# Exploring side-chain changes in a nanobody against a protein adenylyltransferase

The target is a protein adenylyltransferase, or possibly one domain of it: MIYFGGETMQKNNVNKELLIDFFKTNKEYFQKEFHIKEIGIFGSYARGEEKPGSDIDLLVEFDESIQDIYDVKMKLKEILKEKFGKETDIARKKYLKQRVKDKILKDTIYV

The starting nanobody, numbered sequentially like the target: QVQLQESGGGLVQPGGSLRLSCAASGTSIRDNLMGWYRQAPGKERELVASIVVKSYTDYAESVEGRFTISRDNVKNTLYLQMNSLKPEDTAMYYCRDIETDSWGQGTQVTVSS

Predicted complex (target, then binder):
């Protein structure tokens, strides 16, 4: 056995429940340090259809004071790569046209 | 800073196909809402297709089923596959990073006998 306590999963065992717990546990950190108002999970993880090579798909809304959005996106991707070993796609809710937004929101799980 | 360069336009007969490319630098097309626009002589520039993240796409009604937007995140390149081309598709085609409001210089597509 390679696990002890709440950090017992391997990077290949990432699922939506683990991702939801991670974002809920660190919600204030992401709000304060990353200026994130809202995070949702969509795509294969949200549907429970993920495979070992699946990317994490996030729907993000930043507060209006954010600067250096590219850098913030890169840091968020790095954190998730280090924690879960997964690449991350980050969509911003602000720029979605309604038709595309409806497709994404259908599967989105907000944390 | 953000630079977008289109290529792949040209003269083609009705019913033919072209693939447009848009090489990007100074931005990551993986995450941004990207689009192809076109402007025919005497008309306003119109959105033809858009894509966000891997596979969330939207198309103008006039091109749906004939055009396919896609991208290669490794090459940081956006594509527009245009099939079953019609004379009314004749236009200057532009790539846009909608989040940064950055435009390419355009590539001409002419559909004529």
């Amino acid at each position: 056995m390679i696990y002890f306590g709440g950090e017992t999963m391997q990077k290949n065992n990432v699922n939506k429940e683990l991702l939801i717990d991670f974002f809920k546990t660190n919600k204030e950190y992401f709000q304060k340090e990353f200026h994130i108002k809202e995070i949702g999970i969509f795509g294969s993880y949200a549907r429970g259809e993920e495979k070992p090579g699946s990317d994490i798909d996030l729907l993000v809304e930043f507060d209006e004071s954010i600067q250096d959005i590219y850098d913030v996106k890169m840091k968020l991707k790095e954190i998730l790569k280090e924690k879960f070993g997964k690449e991350t796609d980050i969509a911003r809710k602000k720029y979605l046209k309604q038709r595309v937004k409806d497709k994404i929101l259908k599967d989105t799980i907000y944390v | 800073q953000v630079q977008l360069q289109e290529s792949g336009g040209g003269l083609v007969q009705p019913g033919g196909s072209l693939r447009l490319s848009c090489a990007a630098s100074g931005t990551s097309i993986r995450d941004n809402l990207m689009g192809w626009y076109r402007q025919a002589p005497g008309k306003e520039r119109e959105l033809v297709a858009s894509i966000v993240v891997k596979s969330y796409t939207d198309y103008a009604e006039s091109v749906e089923g004939r055009f396919t937007i896609s991208r290669d995140n490794v090459k940081n390149t956006l594509y527009l596959q245009m099939n079953s081309l019609k004379p009314e598709d004749t236009a200057m085609y532009y790539c846009r990073d909608i989040e940064t409001d950055s435009w390419g210089q355009g590539t001409q597509v002419t559909v004529s006998s």

Nothing here was measured: every structure and every effect on binding is a computed prediction.

## Round 1: Glu99→Phe

The nanobody's Glu99, in CDR3, forms salt bridges with target Lys73 and Arg92 and rests against target Tyr95. The Glu99→Phe variant is predicted to perform worse than its parent, the starting design, and is dropped.

No reliable binding pose emerges. A phenyl ring could plausibly lie against a tyrosine, but it offers no negative charge to the basic neighbors, which probably matters more.

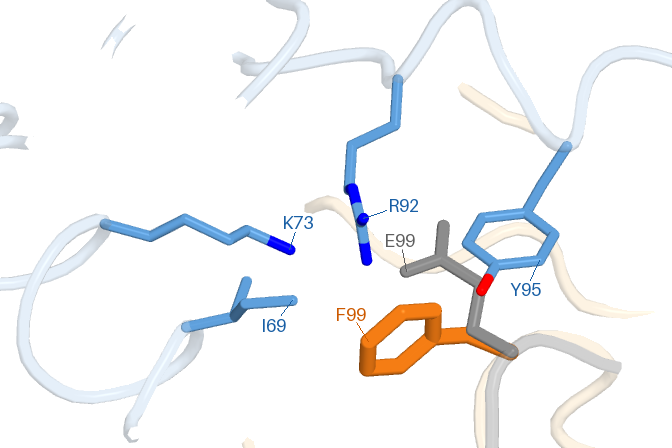
Glu99→Phe, with the old side chain in gray, the new one in orange, and target Ile69, Lys73, Arg92 and Tyr95 in blue. Only one of the repeated predictions is pictured each time, with dashes for its possible hydrogen bonds; only those that persist from model to model count as bonds in the text.

## Round 2: Lys54→Asp

In CDR2, Lys54 pairs with Asp55 on a target strand. Reversing its charge probably gives looser binding than the parent's, so lysine stays.

Asp54 finds no lasting partner, and the nanobody also loses Leu33's contact with target Tyr95 and Glu64's salt bridge to target Arg99. The likely cause is that an acid now faces an acidic patch.

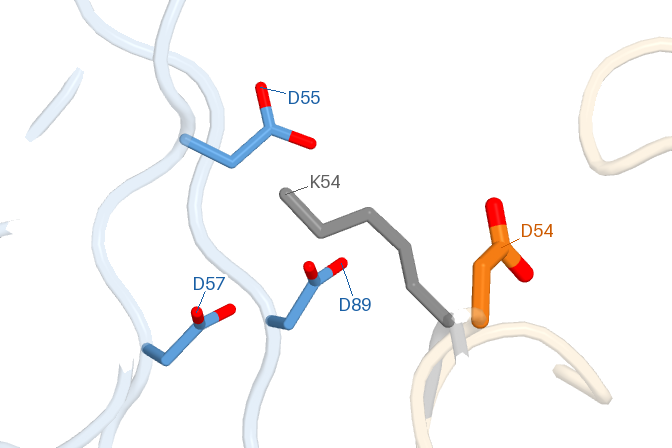
Lys54→Asp beside target Asp55, Asp57 and Asp89.

## Round 3: Asp31→Tyr

Asp31, in CDR1, forms a salt bridge with target Lys77, and both touches target Ile90 and hydrogen-bonds to its backbone. It also sits near the like charge of target Asp89. In the prediction, Asp31→Tyr appears to impair binding severely, and it is discarded.

The variant cannot be placed on the target with confidence. A bulky, neutral ring presumably cannot reproduce the small carboxylate's polar contacts.

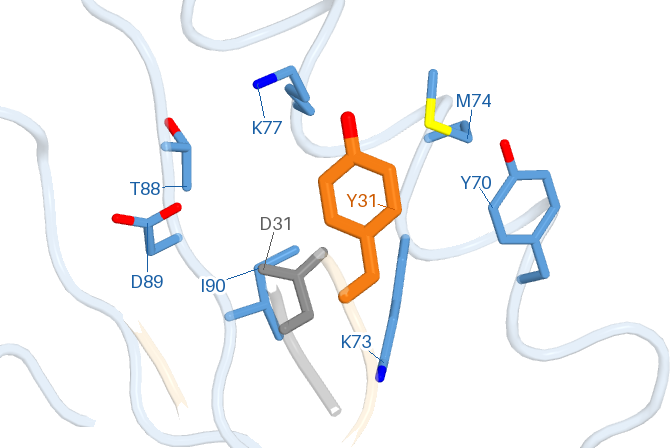
Asp31→Tyr among target residues including Lys73, Lys77, Asp89 and Ile90.

## Round 4: Asp31→Met

The same aspartate, which links target Lys77 and Ile90, now becomes a flexible methionine. This change weakens the predicted interaction, and the parent stands.

Again there is no dependable pose. The penalty is smaller than tyrosine's, perhaps because methionine adapts more easily, but it cannot form the salt bridge either.

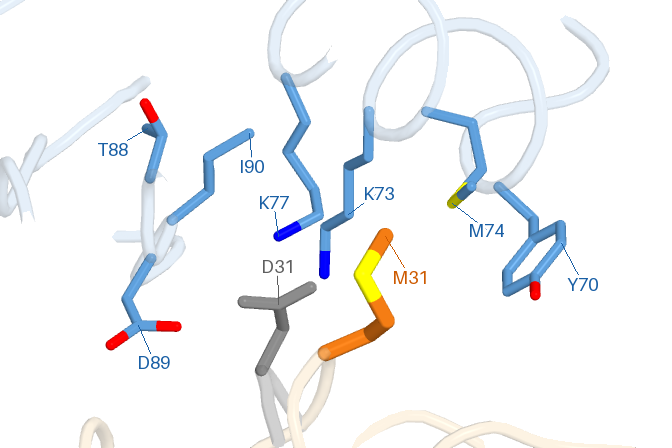
Asp31→Met near target Lys73, Lys77, Asp89 and Ile90.

## Round 5: Asn32→Ile

Next along CDR1, Asn32 hydrogen-bonds to Lys73 on a target helix. For the Asn32→Ile variant, predicted binding improves, and it becomes the parent.

Ile32 only grazes that lysine, and the new contacts arise nearby. The nanobody's Thr27 meets target Tyr70, while its Asp31 gains a salt bridge to target Lys73 and lies against target Asp89. Isoleucine may help by seating the loop differently, so a change is worth judging by its neighbors too.

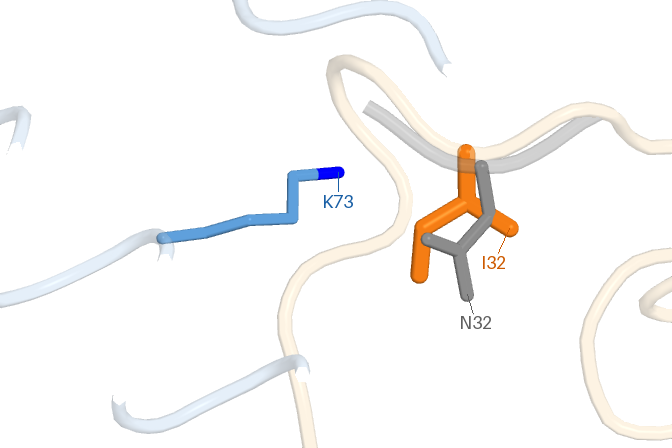
Asn32→Ile next to target Lys73.

## Round 6: Arg30→Leu

Arg30, also in CDR1, makes salt bridges to target Asp55 and Asp89. Against the target, the Arg30→Leu variant is predicted to do far worse than the parent and is set aside.

Leu30 holds no steady contact. The nanobody's Ile32 now meets the target strand from Asp89 to Ala91, but Thr27 leaves target Tyr70 and Asp31 loses its salt bridges. Arginine's charge seems to anchor the whole loop.

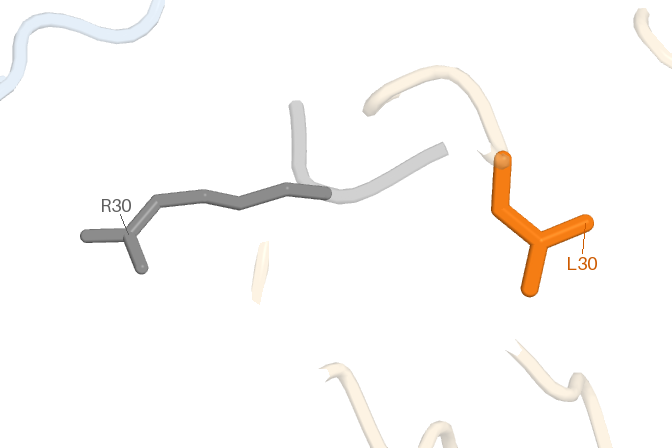
Arg30→Leu, with the old binder laid onto the new pose and no target residue close enough to draw.

## Round 7: Val52→Leu

Val52, in CDR2, nestles against target Ala91 and Leu96. With leucine here, modelled binding is much looser than the parent's, so valine remains.

Leu52 keeps those partners and adds target Val100. The nanobody's Tyr56 and the backbone of its Tyr59 gain hydrogen bonds, while Thr27 loses target Tyr70. These contacts do not explain so large a drop, though a longer side chain might nudge the nanobody out of position.

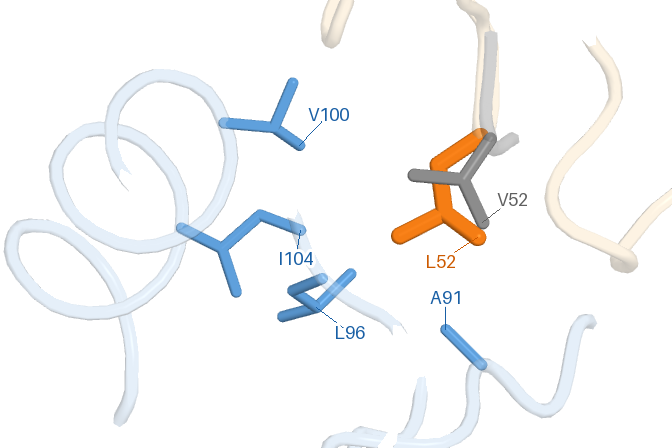
Val52→Leu with target Ala91, Leu96, Val100 and Ile104.

## Round 8: Val52→Trp

Tryptophan now replaces the valine facing target Ala91 and Leu96. This appears to impair predicted binding, and it is not kept.

Trp52 extends to target Tyr95, Val100 and Ile104, but the nanobody's Tyr56 leaves target Phe42 and its Glu99 no longer rests against target Arg92. The site seems to prefer compact valine. Size is not the whole story, however, since tryptophan costs less than leucine.

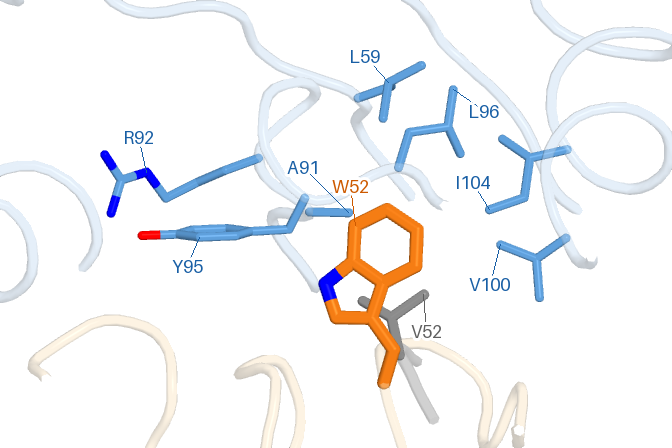
Val52→Trp amid target residues including Ala91, Tyr95, Leu96, Val100 and Ile104.

## Round 9: Arg30→Thr

The arginine that bridges target Asp55 and Asp89 becomes a small, polar threonine. The change greatly weakens the computed interaction and is dropped.

No convincing pose is found. Since leucine and threonine both fare badly, the position probably needs reach and positive charge, for which a hydroxyl is no substitute.

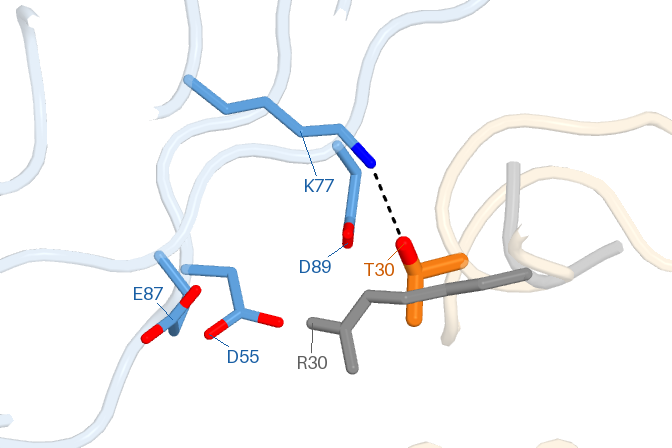
Arg30→Thr near target Asp55, Lys77, Glu87 and Asp89.

## Round 10: Thr27→Phe

In the parent, Thr27 of CDR1 leans on Tyr70 of a target helix. With Thr27→Phe, binding is expected to improve, and this variant, which also carries Ile32, is the new parent.

Phe27 keeps the contact, and the nanobody's framework Val2 joins it on that tyrosine. Its Ile32 also settles against target Lys73, and its Ile98 against target Tyr95. A broad aromatic face likely covers the tyrosine better than threonine can.

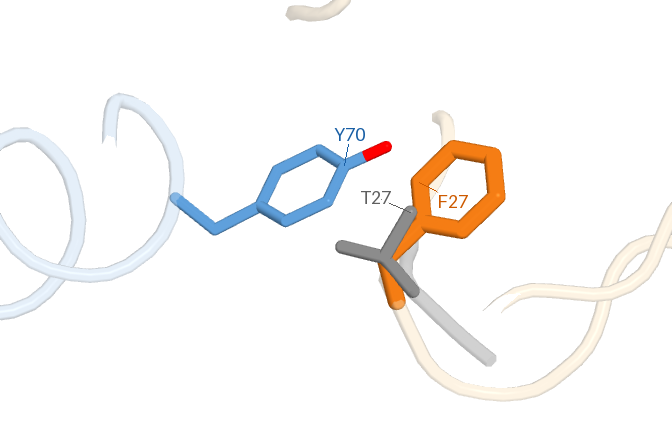
Thr27→Phe against target Tyr70.

## Round 11: Lys54→Ile

In the current parent, the nanobody's Lys54 pairs with target Asp57 and Asp89. The Lys54→Ile variant performs far worse in the prediction and goes no further.

Ile54 makes no stable contact. The nanobody's Tyr56 picks up a hydrogen bond to target Arg47, but its Val2 and Phe27 both leave target Tyr70. Neutral and acidic replacements both lose ground, suggesting that the positive charge itself matters.

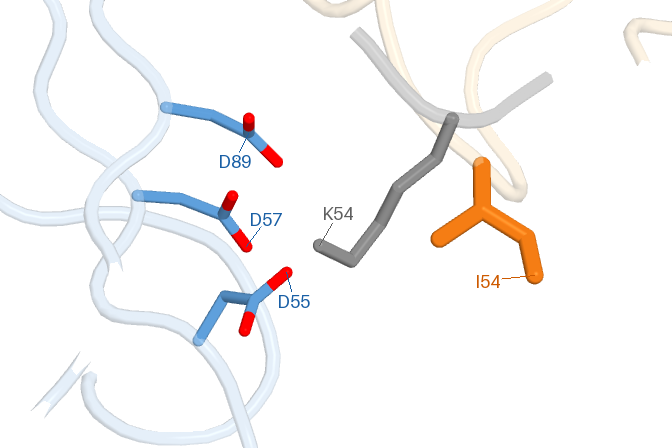
Lys54→Ile facing target Asp55, Asp57 and Asp89.

## Round 12: Asp58→Thr

Asp58, in CDR2, forms a salt bridge with target Arg99 and touches target Lys97 and Val100. Threonine here probably binds far more loosely than the parent, so aspartate is retained.

The model settles on no trustworthy pose. The two side chains are similar in size, which points to the lost charge as the likely cause.

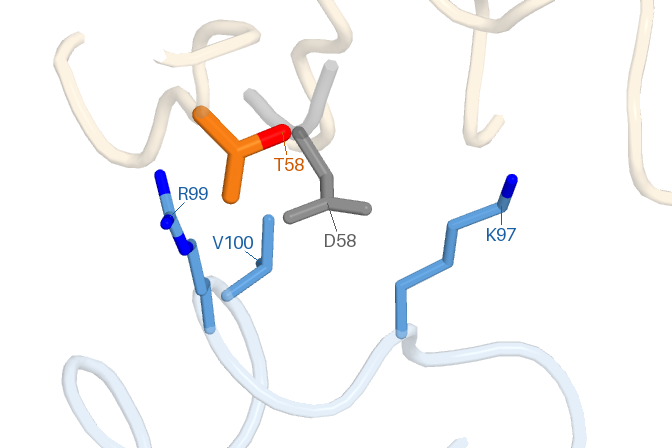
Asp58→Thr beside target Lys97, Arg99 and Val100.

## Round 13: Tyr59→Trp

The neighboring CDR2 residue, Tyr59, only brushes target Arg99. Tyr59→Trp appears to have essentially no effect on predicted binding, and the parent is unchanged.

Trp59 lies against the arginine and hydrogen-bonds to it through its own backbone. The nanobody's Asp58 also presses against it, but Glu64 gives up its salt bridge there. Gains and losses may simply cancel.

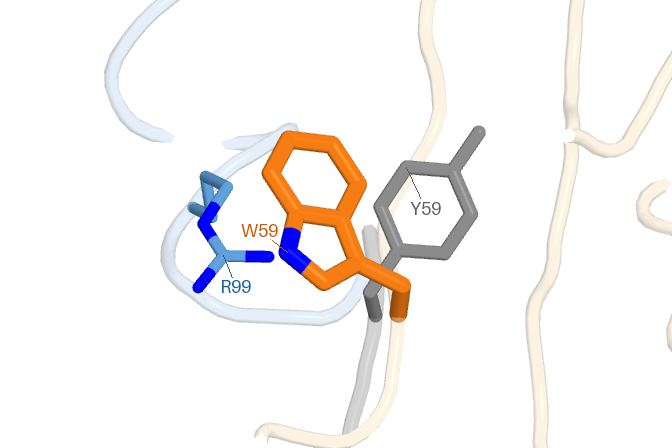
Tyr59→Trp alongside target Arg99.

## Round 14: Phe27→Tyr

This change adds a hydroxyl to the nanobody ring that rests on target Tyr70. It leaves the modelled interaction about as strong as before, so Phe27 stays.

Tyr27 holds the same contact, although the nanobody's Val2 and Ile32 slip off the target tyrosine and Ile32 also leaves target Lys73. The ring seems to be what counts, with no net benefit from the hydroxyl.

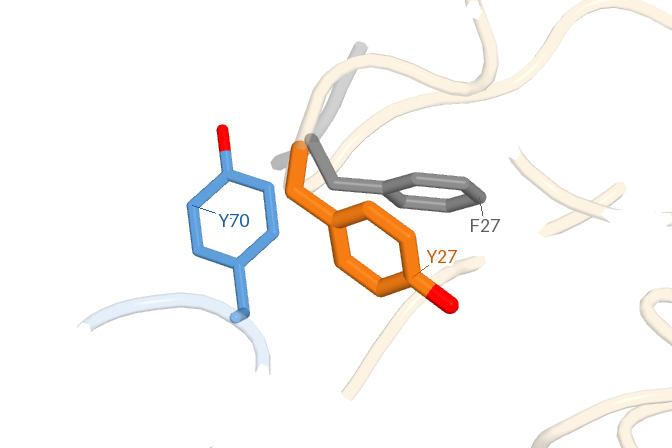
Phe27→Tyr next to target Tyr70.

## Round 15: Asp31→Leu

The parent's Asp31 retains its links to target Lys77 and Ile90, touches target Asp89, and hydrogen-bonds through its backbone to target Lys73. For the Asp31→Leu variant, predicted binding deteriorates sharply, and the change is discarded.

Leu31 has no persistent partner. The nanobody's Val2 and Ile32 lose target Tyr70, and new contacts from Val52 and Tyr56 do not compensate. Leucine roughly mimics aspartate's shape, so the missing carboxylate is the likely problem.

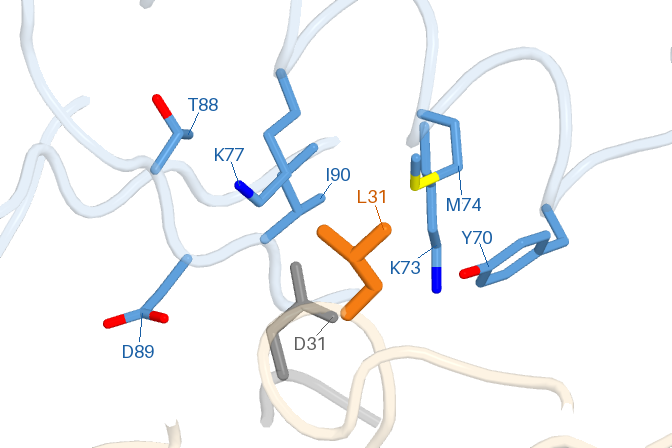
Asp31→Leu among target residues including Lys73, Lys77, Asp89 and Ile90.

## Round 16: Asp31→Glu

Glutamate keeps the charge that the nanobody's Asp31 presents to target Lys77 and Ile90, but carries it a carbon farther out. This variant is computed to perform far worse than the parent and is not adopted.

Glu31 preserves the salt bridge and the bond to Ile90's backbone, and even pairs with target Lys73. Yet the nanobody's Val2, Ile32 and Ile98 lose their contacts with target Tyr70, Lys73 and Tyr95, respectively. The extra length may disturb the surrounding fit, though the contacts only partly explain the size of the loss.

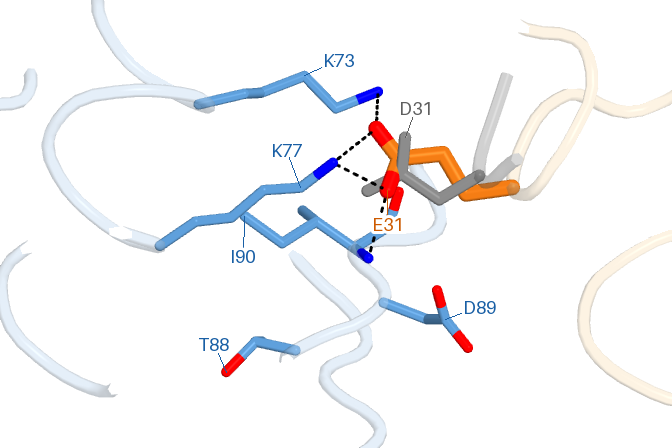
Asp31→Glu with target Lys73, Lys77, Thr88, Asp89 and Ile90.

## Round 17: Val53→Ile

Val53, in CDR2, sits against target Phe42 and Asp89. In predicted binding, Val53→Ile is probably indistinguishable from the parent, which stays in place.

Ile53 keeps these contacts and reaches target Asp57, while the nanobody's Lys54 loses its salt bridge to target Asp89. There seems to be room for the added carbon, but no net reward.

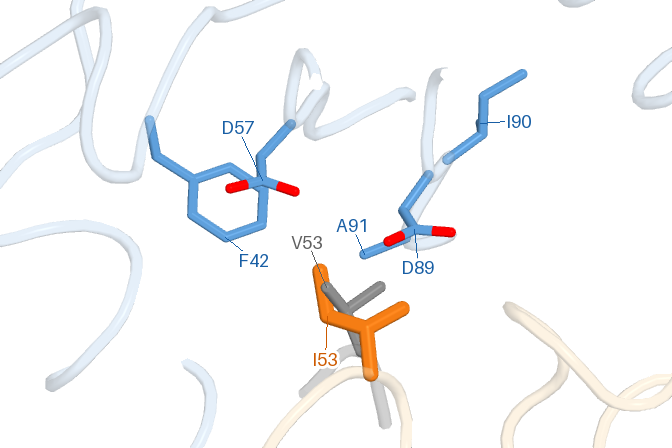
Val53→Ile near target Phe42, Asp57, Asp89, Ile90 and Ala91.

## Round 18: Phe27→Val

The nanobody's Phe27, lying on target Tyr70, shrinks to valine. This appears to impair binding in the model, and phenylalanine is kept.

Val27 still reaches the tyrosine, but the nanobody's Val2 does not, and added contacts from Lys54 and Tyr56 fail to make up the difference. With threonine and valine both trailing the aromatic residues, a ring seems to matter beyond hydrophobicity alone.

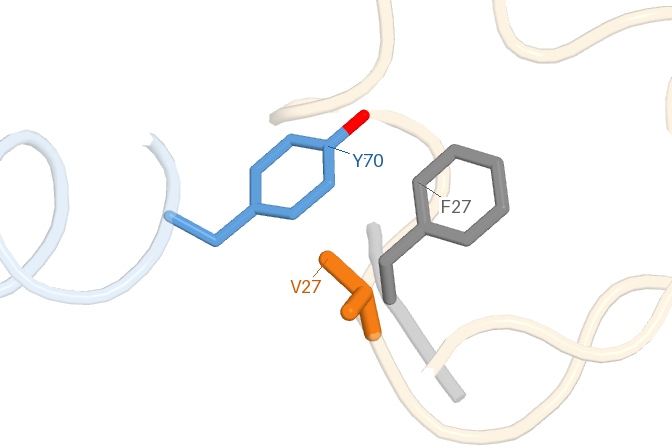
Phe27→Val opposite target Tyr70.

## Round 19: Asp31→Trp

The largest side chain replaces the nanobody's Asp31, the partner of target Lys73, Lys77, Asp89 and Ile90. The change drastically weakens the predicted interaction and is dropped.

The pose shifts, leaving Trp31 without a steady contact. The nanobody's Ile29 now meets target Tyr70 and Met74, while Val2 and Ile32 leave that tyrosine. As with the other replacements, the site seems to demand both aspartate's charge and its short reach.

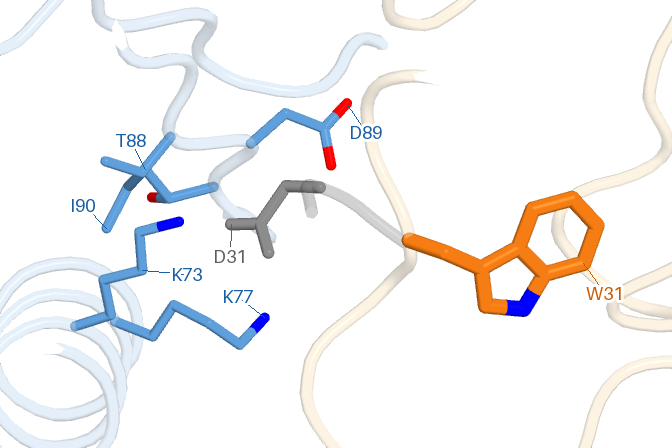
Asp31→Trp by target Lys73, Lys77, Thr88, Asp89 and Ile90.

## The resulting design

The best design overall carries Thr27→Phe/Asn32→Ile: QVQLQESGGGLVQPGGSLRLSCAASGFSIRDILMGWYRQAPGKERELVASIVVKSYTDYAESVEGRFTISRDNVKNTLYLQMNSLKPEDTAMYYCRDIETDSWGQGTQVTVSS

It is predicted to bind far better than the starting nanobody, although confidence in its modelled interface is only moderate.

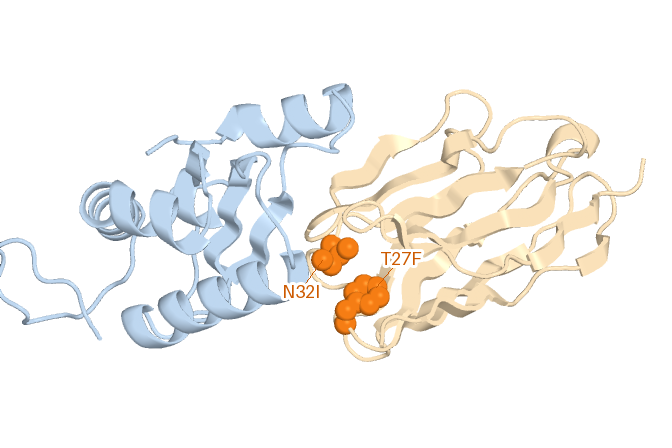
The whole final complex, with the target in pale blue, the nanobody in pale orange, and the Thr27→Phe/Asn32→Ile side chains as orange spheres.

## What this target wants

The predictions favor a binder that matches the target's charges. Nanobody Arg30 and Lys54 supply long, positive side chains to the acidic strand residues Asp55, Asp57 and Asp89. Acids at nanobody positions 58 and 99 answer target Arg99 and Lys73, respectively. Position 31 is especially strict: among the residues tried, only aspartate suits the site between target Lys77 and the Ile90 backbone.

The predicted gains lie around target Tyr70 and Lys73, where the models favor phenylalanine or tyrosine at nanobody position 27 and isoleucine over asparagine at 32. In CDR2, they favor valine at 52, accept valine or isoleucine at 53, and accept tyrosine or tryptophan at 59. The nanobody's Leu33, Tyr56 and Thr100 also contact the target, but were never varied.

The predictions argue against neutralizing or reversing the charged anchors, lengthening Asp31, enlarging Val52, or shrinking the ring at 27. They also caution against trusting extra contacts at a changed residue when the rest of the interface loses its own.